Editing a minibinder against methylmalonyl-CoA epimerase

The target is methylmalonyl-CoA epimerase from an Actinomycetes bacterium, or possibly one domain of it.

Target sequence: MTPSGCCASIARRSTGSPTPCSTRRRSTAKSWTPSSATSSRIPARARRSARSGSSRRCPPTSGALAAAVEAGAAGSIARVQACGIHHLGVAVEDLDAAVTTYEQIFGARLEHRETVPDQGVEAASLKVGEGRVELLASLGEETPVGKFLTKRGPGMHHVAYEVADVRAAIDELAERGVELVDEEPRQGLFGLEVAFLHPDAVHGVLAELVTDGAH

Starting binder sequence: GVDETLDTLTYLIENPSDSDDDRELFAEQWRLLKKFRREAGGNVSPRFQEVADKARIWFIYNYPKP

Predicted starting complex, target first:
Amino acid sequence: MTPSGCCASIARRSTGSPTPCSTRRRSTAKSWTPSSATSSRIPARARRSARSGSSRRCPPTSGALAAAVEAGAAGSIARVQACGIHHLGVAVEDLDAAVTTYEQIFGARLEHRETVPDQGVEAASLKVGEGRVELLASLGEETPVGKFLTKRGPGMHHVAYEVADVRAAIDELAERGVELVDEEPRQGLFGLEVAFLHPDAVHGVLAELVTDGAH
Amino acid sequence: GVDETLDTLTYLIENPSDSDDDRELFAEQWRLLKKFRREAGGNVSPRFQEVADKARIWFIYNYPKP
């Protein structure tokens, strides 16, 4: 069945057990943290964003981080900046059932639903608080999502990070040598402009950049 | 060359496998396809574009690793 002639090699299972123990203690997320602290924060709004109306792109981070950026590192800040997680992609076997489950358990709200026959996928975007879950179901066992479901079962598929400008993000990441799946912006589901990074660039996670014109 | 990369990706899409060797071969061929597109300045044949679009979809939906 495998005409490539390559020898099969056994997928090494990741460890199955130790993470729960070591990660049960919330390793702290006390990163740069409030110790560096929000009191030095100014909302980037001290600038004149009010004149131009609301921001139509990613808002700045919290005031302390914005102040640190403004004070010392303008040149080093020209890198890609994510506004946040736009959505989590989750592969499911039954789209209608999954939408209902998320609505009932999490109070999710269905925003969009789309069938993309040439990709073999049906998808639903659900708003959950400030974020989104993008449910992906297959249109058949022979489709890419169908093969995913057969091999791995339902579960997490990808994480999408919102950026102001996918093209600019691609150019910046490519200049830094970050491996990309997409070297040009693509049209994603629900009218999103997207680009995927190679999972090796993000420690095994399939990461997607999106620009959402509707916010 | 280009034709061989396109043939290999087409074969892998049409004959999916769980083997790590086939996944690694797919990734290698995808990198070659990106290289060929850059060398051509994006000016690629219709067959190239068709295979590239299909291969991209298979890559995206069949990742991450188990």

All structures and binding effects described here are predicted by computation, not measured in a laboratory.

The first candidate changes Y to H at position 11, in the binder's first helix, where the tyrosine has no lasting contact with the target. Computed binding stays about level, so the starting sequence remains the working design, the best so far. The histidine finds no partner either, which probably explains the indifference. The binder's R31 stops packing against target E179, at no evident cost.

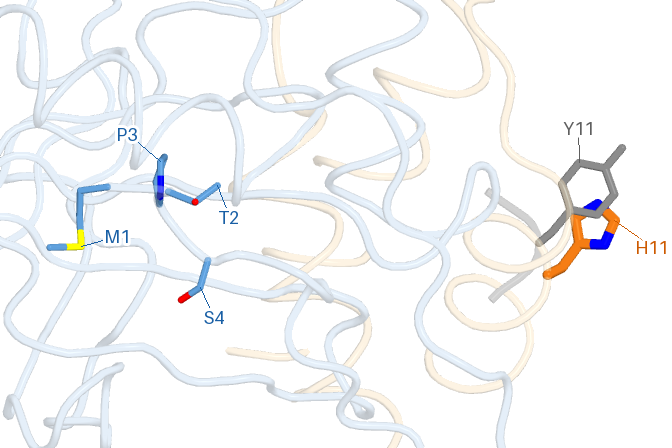
Y to H at position 11 with target M1, T2, P3 and S4, showing the old side chain in gray, the new one in orange and target residues in blue. Here and below, any dashes link polar atoms that lie close in one sampled model; the text follows the consensus of the predictions, so the two can differ.

The next edit is Y to F at position 61, in the third helix. This tyrosine rests against target P144, V145 and H157. Computed binding goes up, and F61 enters the working design. The binder shifts, and the phenylalanine keeps those neighbors while also reaching target L136 and F148. Elsewhere, binder Y63 meets target H198, and binder D18 stops packing against target K151. The site around the ring is largely nonpolar, so removing the hydroxyl probably spares the cost of burying a polar group and lets the ring settle in.

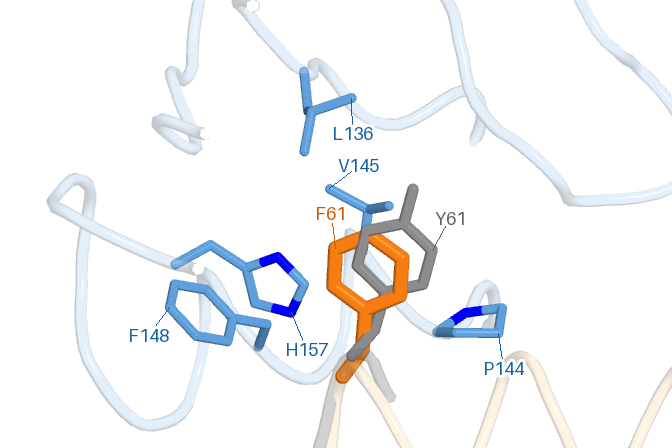
Y to F at position 61 with target L136, P144, V145, F148 and H157, the old binder overlaid on the new pose.

In the same helix, a candidate changes R to Y at position 56. The arginine lies against target D182 and R186, forming a salt bridge with the first while sitting near the like charge of the second. Computed binding goes down, and the arginine stays. The tyrosine touches both residues and adds target V181 and F196, while binder K34 gains a hydrogen bond to the backbone of V181. A neutral ring cannot form the salt bridge, however, and the extra packing apparently fails to make up for it.

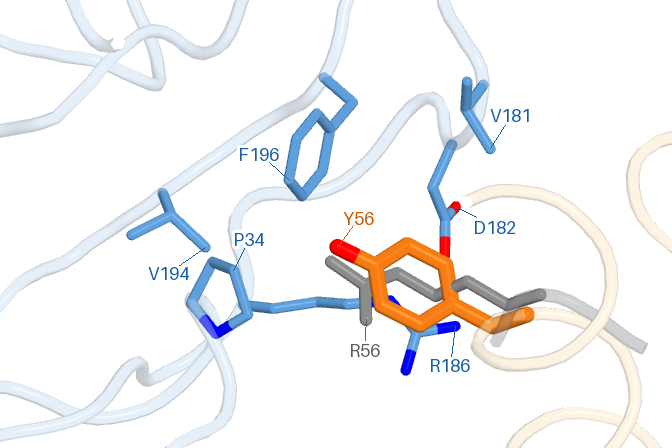
R to Y at position 56 with target V181, D182, R186, V194 and F196.

Next comes R to L at position 38, in the second helix, where the arginine packs against target E183 and pairs with its charge. The edit takes computed binding down and is set aside. Leucine has no stable contact with the target, and the salt bridge from binder K34 to target E179 also disappears. This acidic stretch probably favors a long, positive side chain, and leucine offers neither the reach nor the charge.

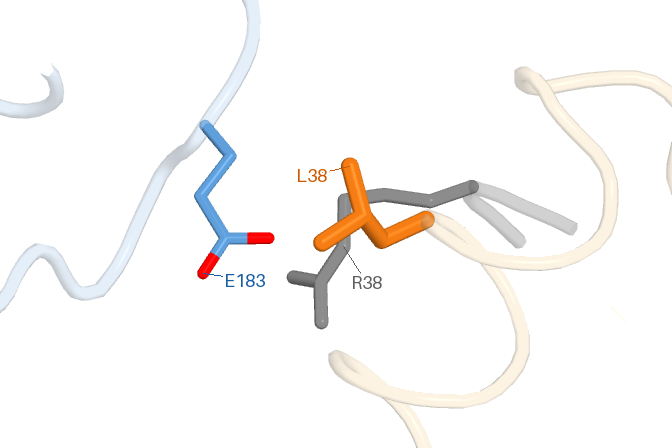
R to L at position 38 with target E183.

In the loop after the third helix, the edit is P to L at position 64. The proline touches target P199, and its backbone makes a hydrogen bond to target R152. Computed binding goes up, so L64 joins F61 in the working design. The pose shifts, and the leucine gives up that hydrogen bond to nestle among target V181, H198, P199 and L206. A longer nonpolar side chain likely covers this patch better than proline's compact ring.

Other contacts move with it. Binder N62 gains a hydrogen bond to the backbone of target F148, and binder D18 packs against target K151 again. Binder F59 and Y63 leave target H198, and binder K34 loses its salt bridge to target E179, which suggests that this bridge is dispensable.

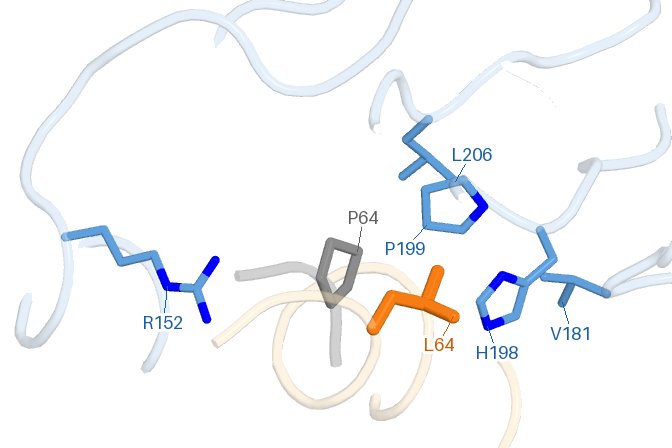
P to L at position 64 with target R152, V181, H198, P199 and L206.

Back in the third helix, a candidate changes I to L at position 57, where the isoleucine leans on target Q119 and P144. Computed binding hardly moves, and I57 is retained. Leucine touches the same residues, and the neighboring binder residue W58 adds a contact with target E142. The two side chains are equal in size and both nonpolar, and this spot seems not to care where the branch falls.

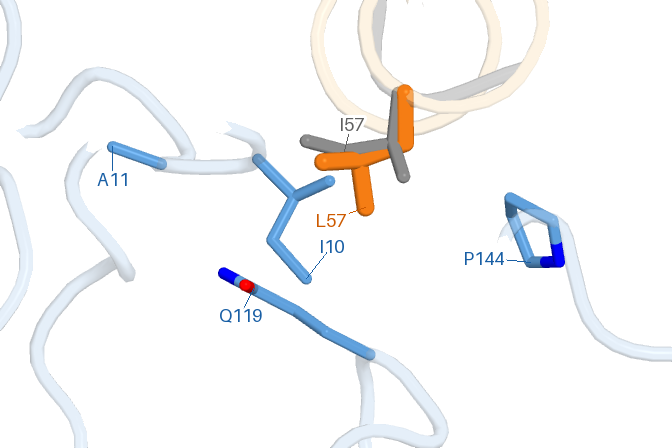
I to L at position 57 with target Q119 and P144, the old binder overlaid on the new pose.

Another candidate changes R to L at position 56, replacing the arginine that pairs with target D182 and lies beside target R186. Computed binding goes down sharply, and the working design keeps R56. Leucine touches only R186. The binder shifts and its L64 loses target L206, although new contacts form with target K147, E184 and H157. Both replacements at position 56 remove the salt bridge, which points to the charge as important. Tyrosine probably suffers less because it still packs against D182 and the nonpolar surface nearby.

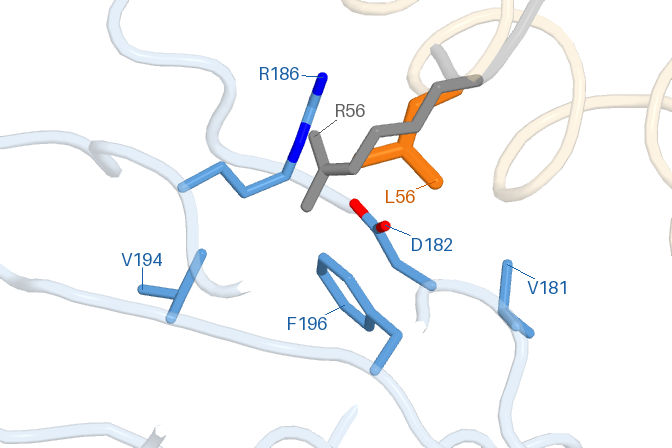
R to L at position 56 with target V181, D182, R186, V194 and F196.

In the second helix, the next edit is R to M at position 37. This arginine's only link to the target is its closeness to another positive charge, that of R186. There is no real change in computed binding, and the edit is not carried forward. Methionine makes no lasting contact, while the pose shifts and binder P16 comes to rest on target K147. Any repulsion from the arginine may have been weak, as it often is between flexible side chains in water.

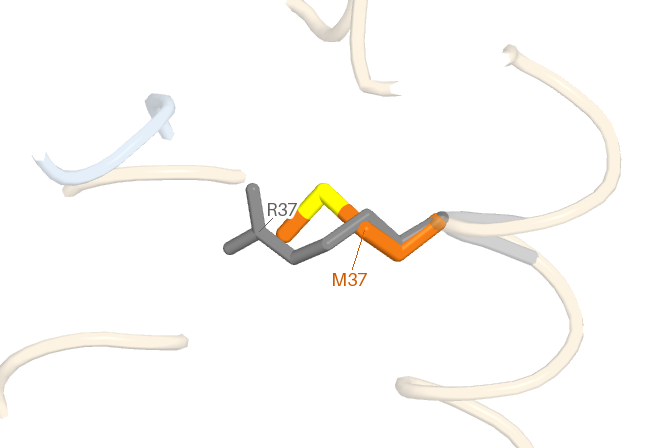
R to M at position 37, the old binder overlaid on the new pose, with no target residue near enough to draw.

A candidate then changes N to E at position 62, in the third helix. The asparagine makes hydrogen bonds to the backbone of target P144 and F148. Computed binding holds steady, leaving N62 in place. The glutamate trades those bonds for a salt bridge with target K151, and binder P16 again meets target K147. One kind of polar interaction seems to stand in for the other at about equal value.

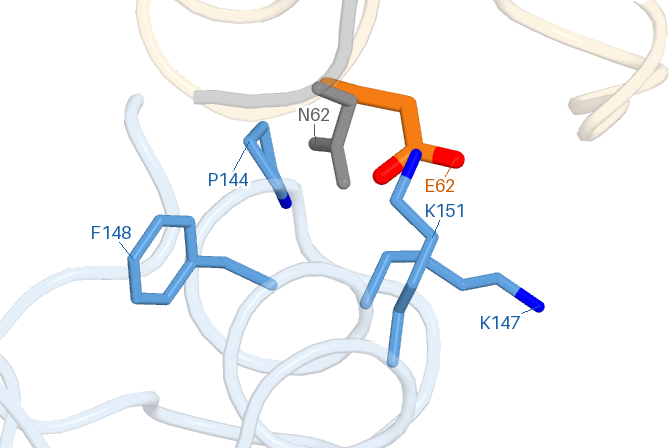
N to E at position 62 with target P144, K147, F148 and K151.

In the same helix comes F to Y at position 59, where the phenylalanine ring sits against target V181. Up goes computed binding, and the working design takes Y59 alongside F61 and L64. The tyrosine also sits against V181 and gains no new partner, so the contacts do not explain the improvement. Compare position 61, where removing a hydroxyl helps: the choice between these two rings depends on the site.

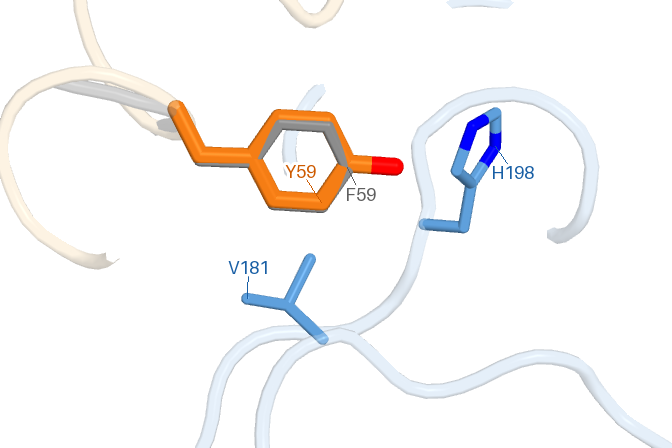
F to Y at position 59 with target V181 and H198, the old binder overlaid on the new pose.

With Y59 now present, the edit I to L at position 57 is tried again. The isoleucine still contacts target Q119 and P144. Computed binding is essentially unchanged, and isoleucine stays. Leucine once more has the same neighbors, and a matching result in two backgrounds strengthens the inference that either side chain serves here.

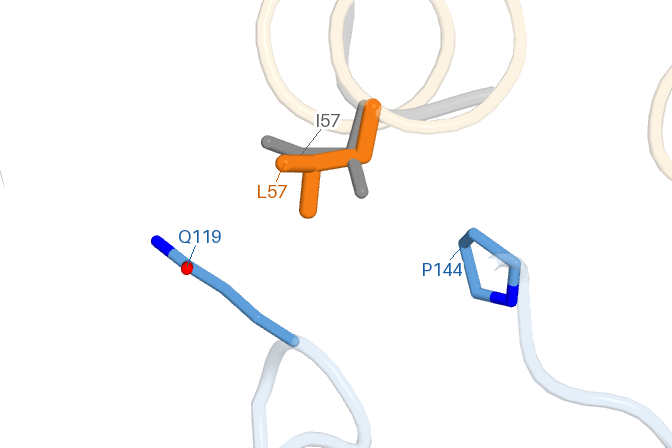
I to L at position 57 with target Q119 and P144.

Further along the third helix, a candidate changes I to M at position 60. The isoleucine packs against target F196, and its backbone forms a hydrogen bond with target H157. With this edit computed binding goes down, so I60 is kept. Methionine preserves both interactions, but binder K34 loses its salt bridge to target E183 and binder L64 loses touch with target H198. The contacts at position 60 itself give no explanation. Possibly the compact, branched isoleucine seats this region more firmly than a flexible methionine does.

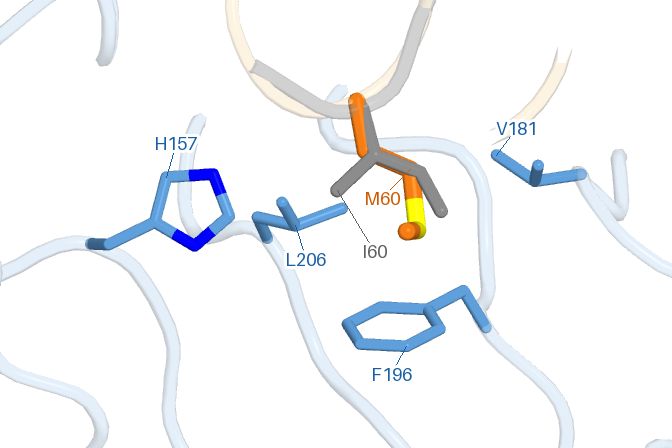
I to M at position 60 with target H157, V181, F196 and L206.

Near the start of the first helix, the edit is E to K at position 4. The glutamate has no persistent partner on the target. Computed binding stays about where it was, and the working design is unaltered. The pose shifts, but the lysine also remains unpaired, which is probably why even reversing the charge matters so little.

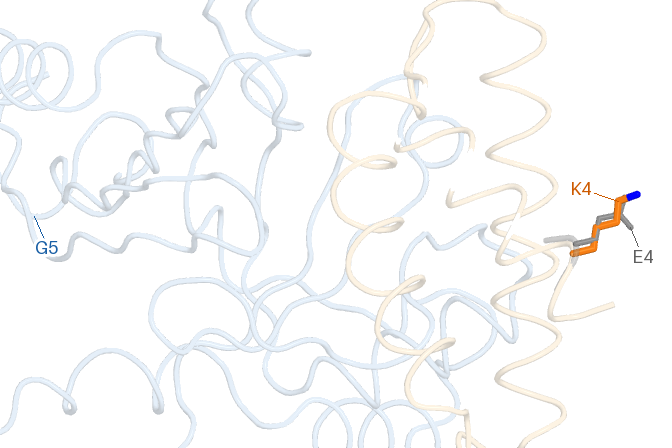
E to K at position 4 with target G5.

The next candidate changes W to Y at position 58, in the third helix, where the tryptophan spreads across target T143, P144 and K147. Computed binding goes down, and the edit is discarded. Tyrosine reaches only P144. Binder N62 loses its hydrogen bond to the backbone of target F148 and packs against P144, binder K65 leaves target P199, and binder R37 gains a salt bridge with target E184. The likely cause of the drop is that a single ring covers less of this surface than tryptophan's fused rings.

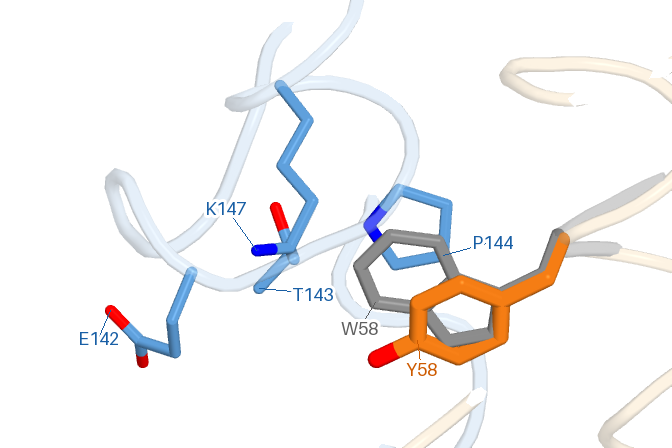
W to Y at position 58 with target E142, T143, P144 and K147.

In the first helix, a candidate changes D to E at position 7, where the aspartate makes no sustained contact with the target. The edit leaves computed binding much the same and is not adopted. Glutamate keeps the charge and adds a little length, but apparently still has nothing to engage.

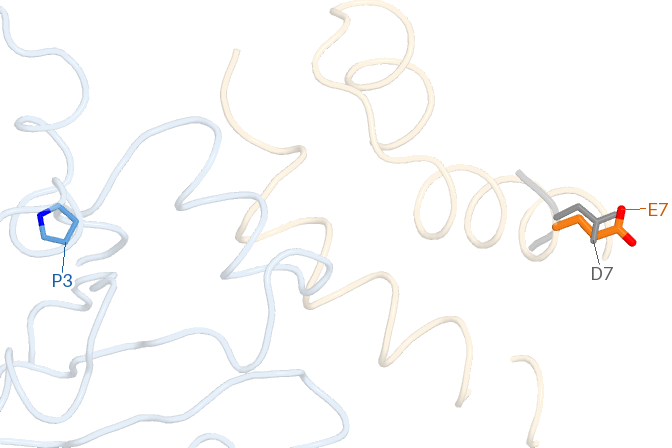
D to E at position 7 with target P3.

At the tip of the binder's tail, the edit is P to V at position 66. The proline's backbone makes a hydrogen bond to target R152. Computed binding shows no clear change, so the proline remains. Valine lacks that bond and packs against target P199. Meanwhile, binder K65 loses both P199 and its hydrogen bond to the backbone of target G204, and binder L64 loses target H198. The tail seems able to rearrange at little net cost.

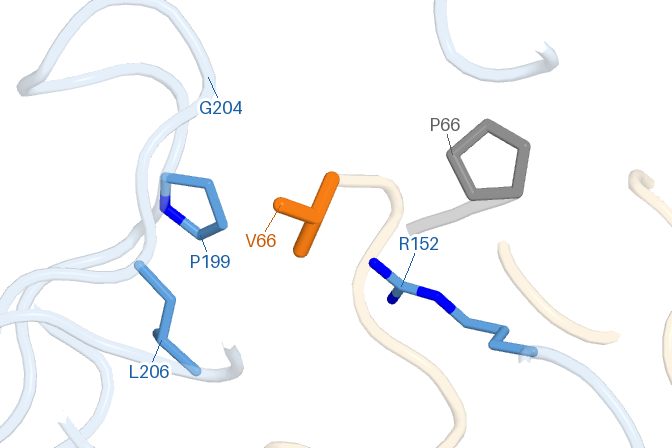
P to V at position 66 with target R152, P199, G204 and L206, the old binder overlaid on the new pose.

The best design overall carries three edits: Y to F at position 61, P to L at position 64 and F to Y at position 59. Its computed binding is far above that of the starting design, and its interface is predicted with confidence.

Final binder sequence: GVDETLDTLTYLIENPSDSDDDRELFAEQWRLLKKFRREAGGNVSPRFQEVADKARIWYIFNYLKP

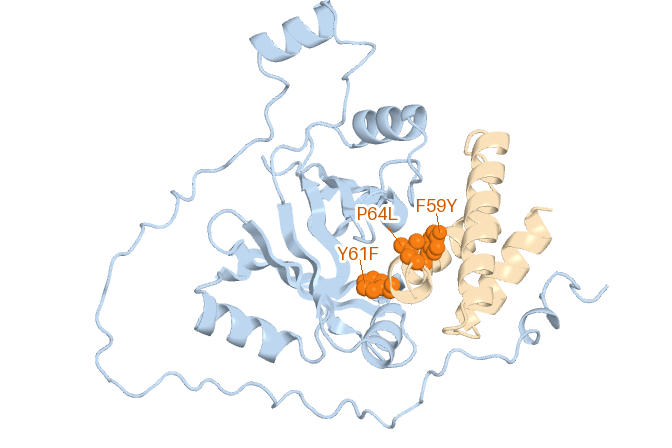
The whole final complex, with the target in pale blue, the binder in pale orange and the side chains that differ from the start as orange spheres.

The predictions favor a binder that grips this target mainly through its third helix and the following loop. They prefer phenylalanine to tyrosine at position 61, among target L136, P144, V145, F148 and H157, and leucine to proline at position 64, against target V181, H198, P199 and L206. Position 58 does best with tryptophan across target T143, P144 and K147, position 59 with tyrosine on target V181, and position 60 with isoleucine against target F196. Beside this packing, the target's acidic residues appear to want long, positive partners, with binder R56 facing D182 and binder R38 facing E183.

The edits to avoid, by these predictions, are neutral replacements for either arginine, above all leucine at position 56, along with a smaller ring at 58 or methionine at 60. Positions 37, 57, 62 and 66 tolerate the substitutions tried, as do positions 4, 7 and 11 in the first helix, but none of those edits offers a clear gain in computed binding.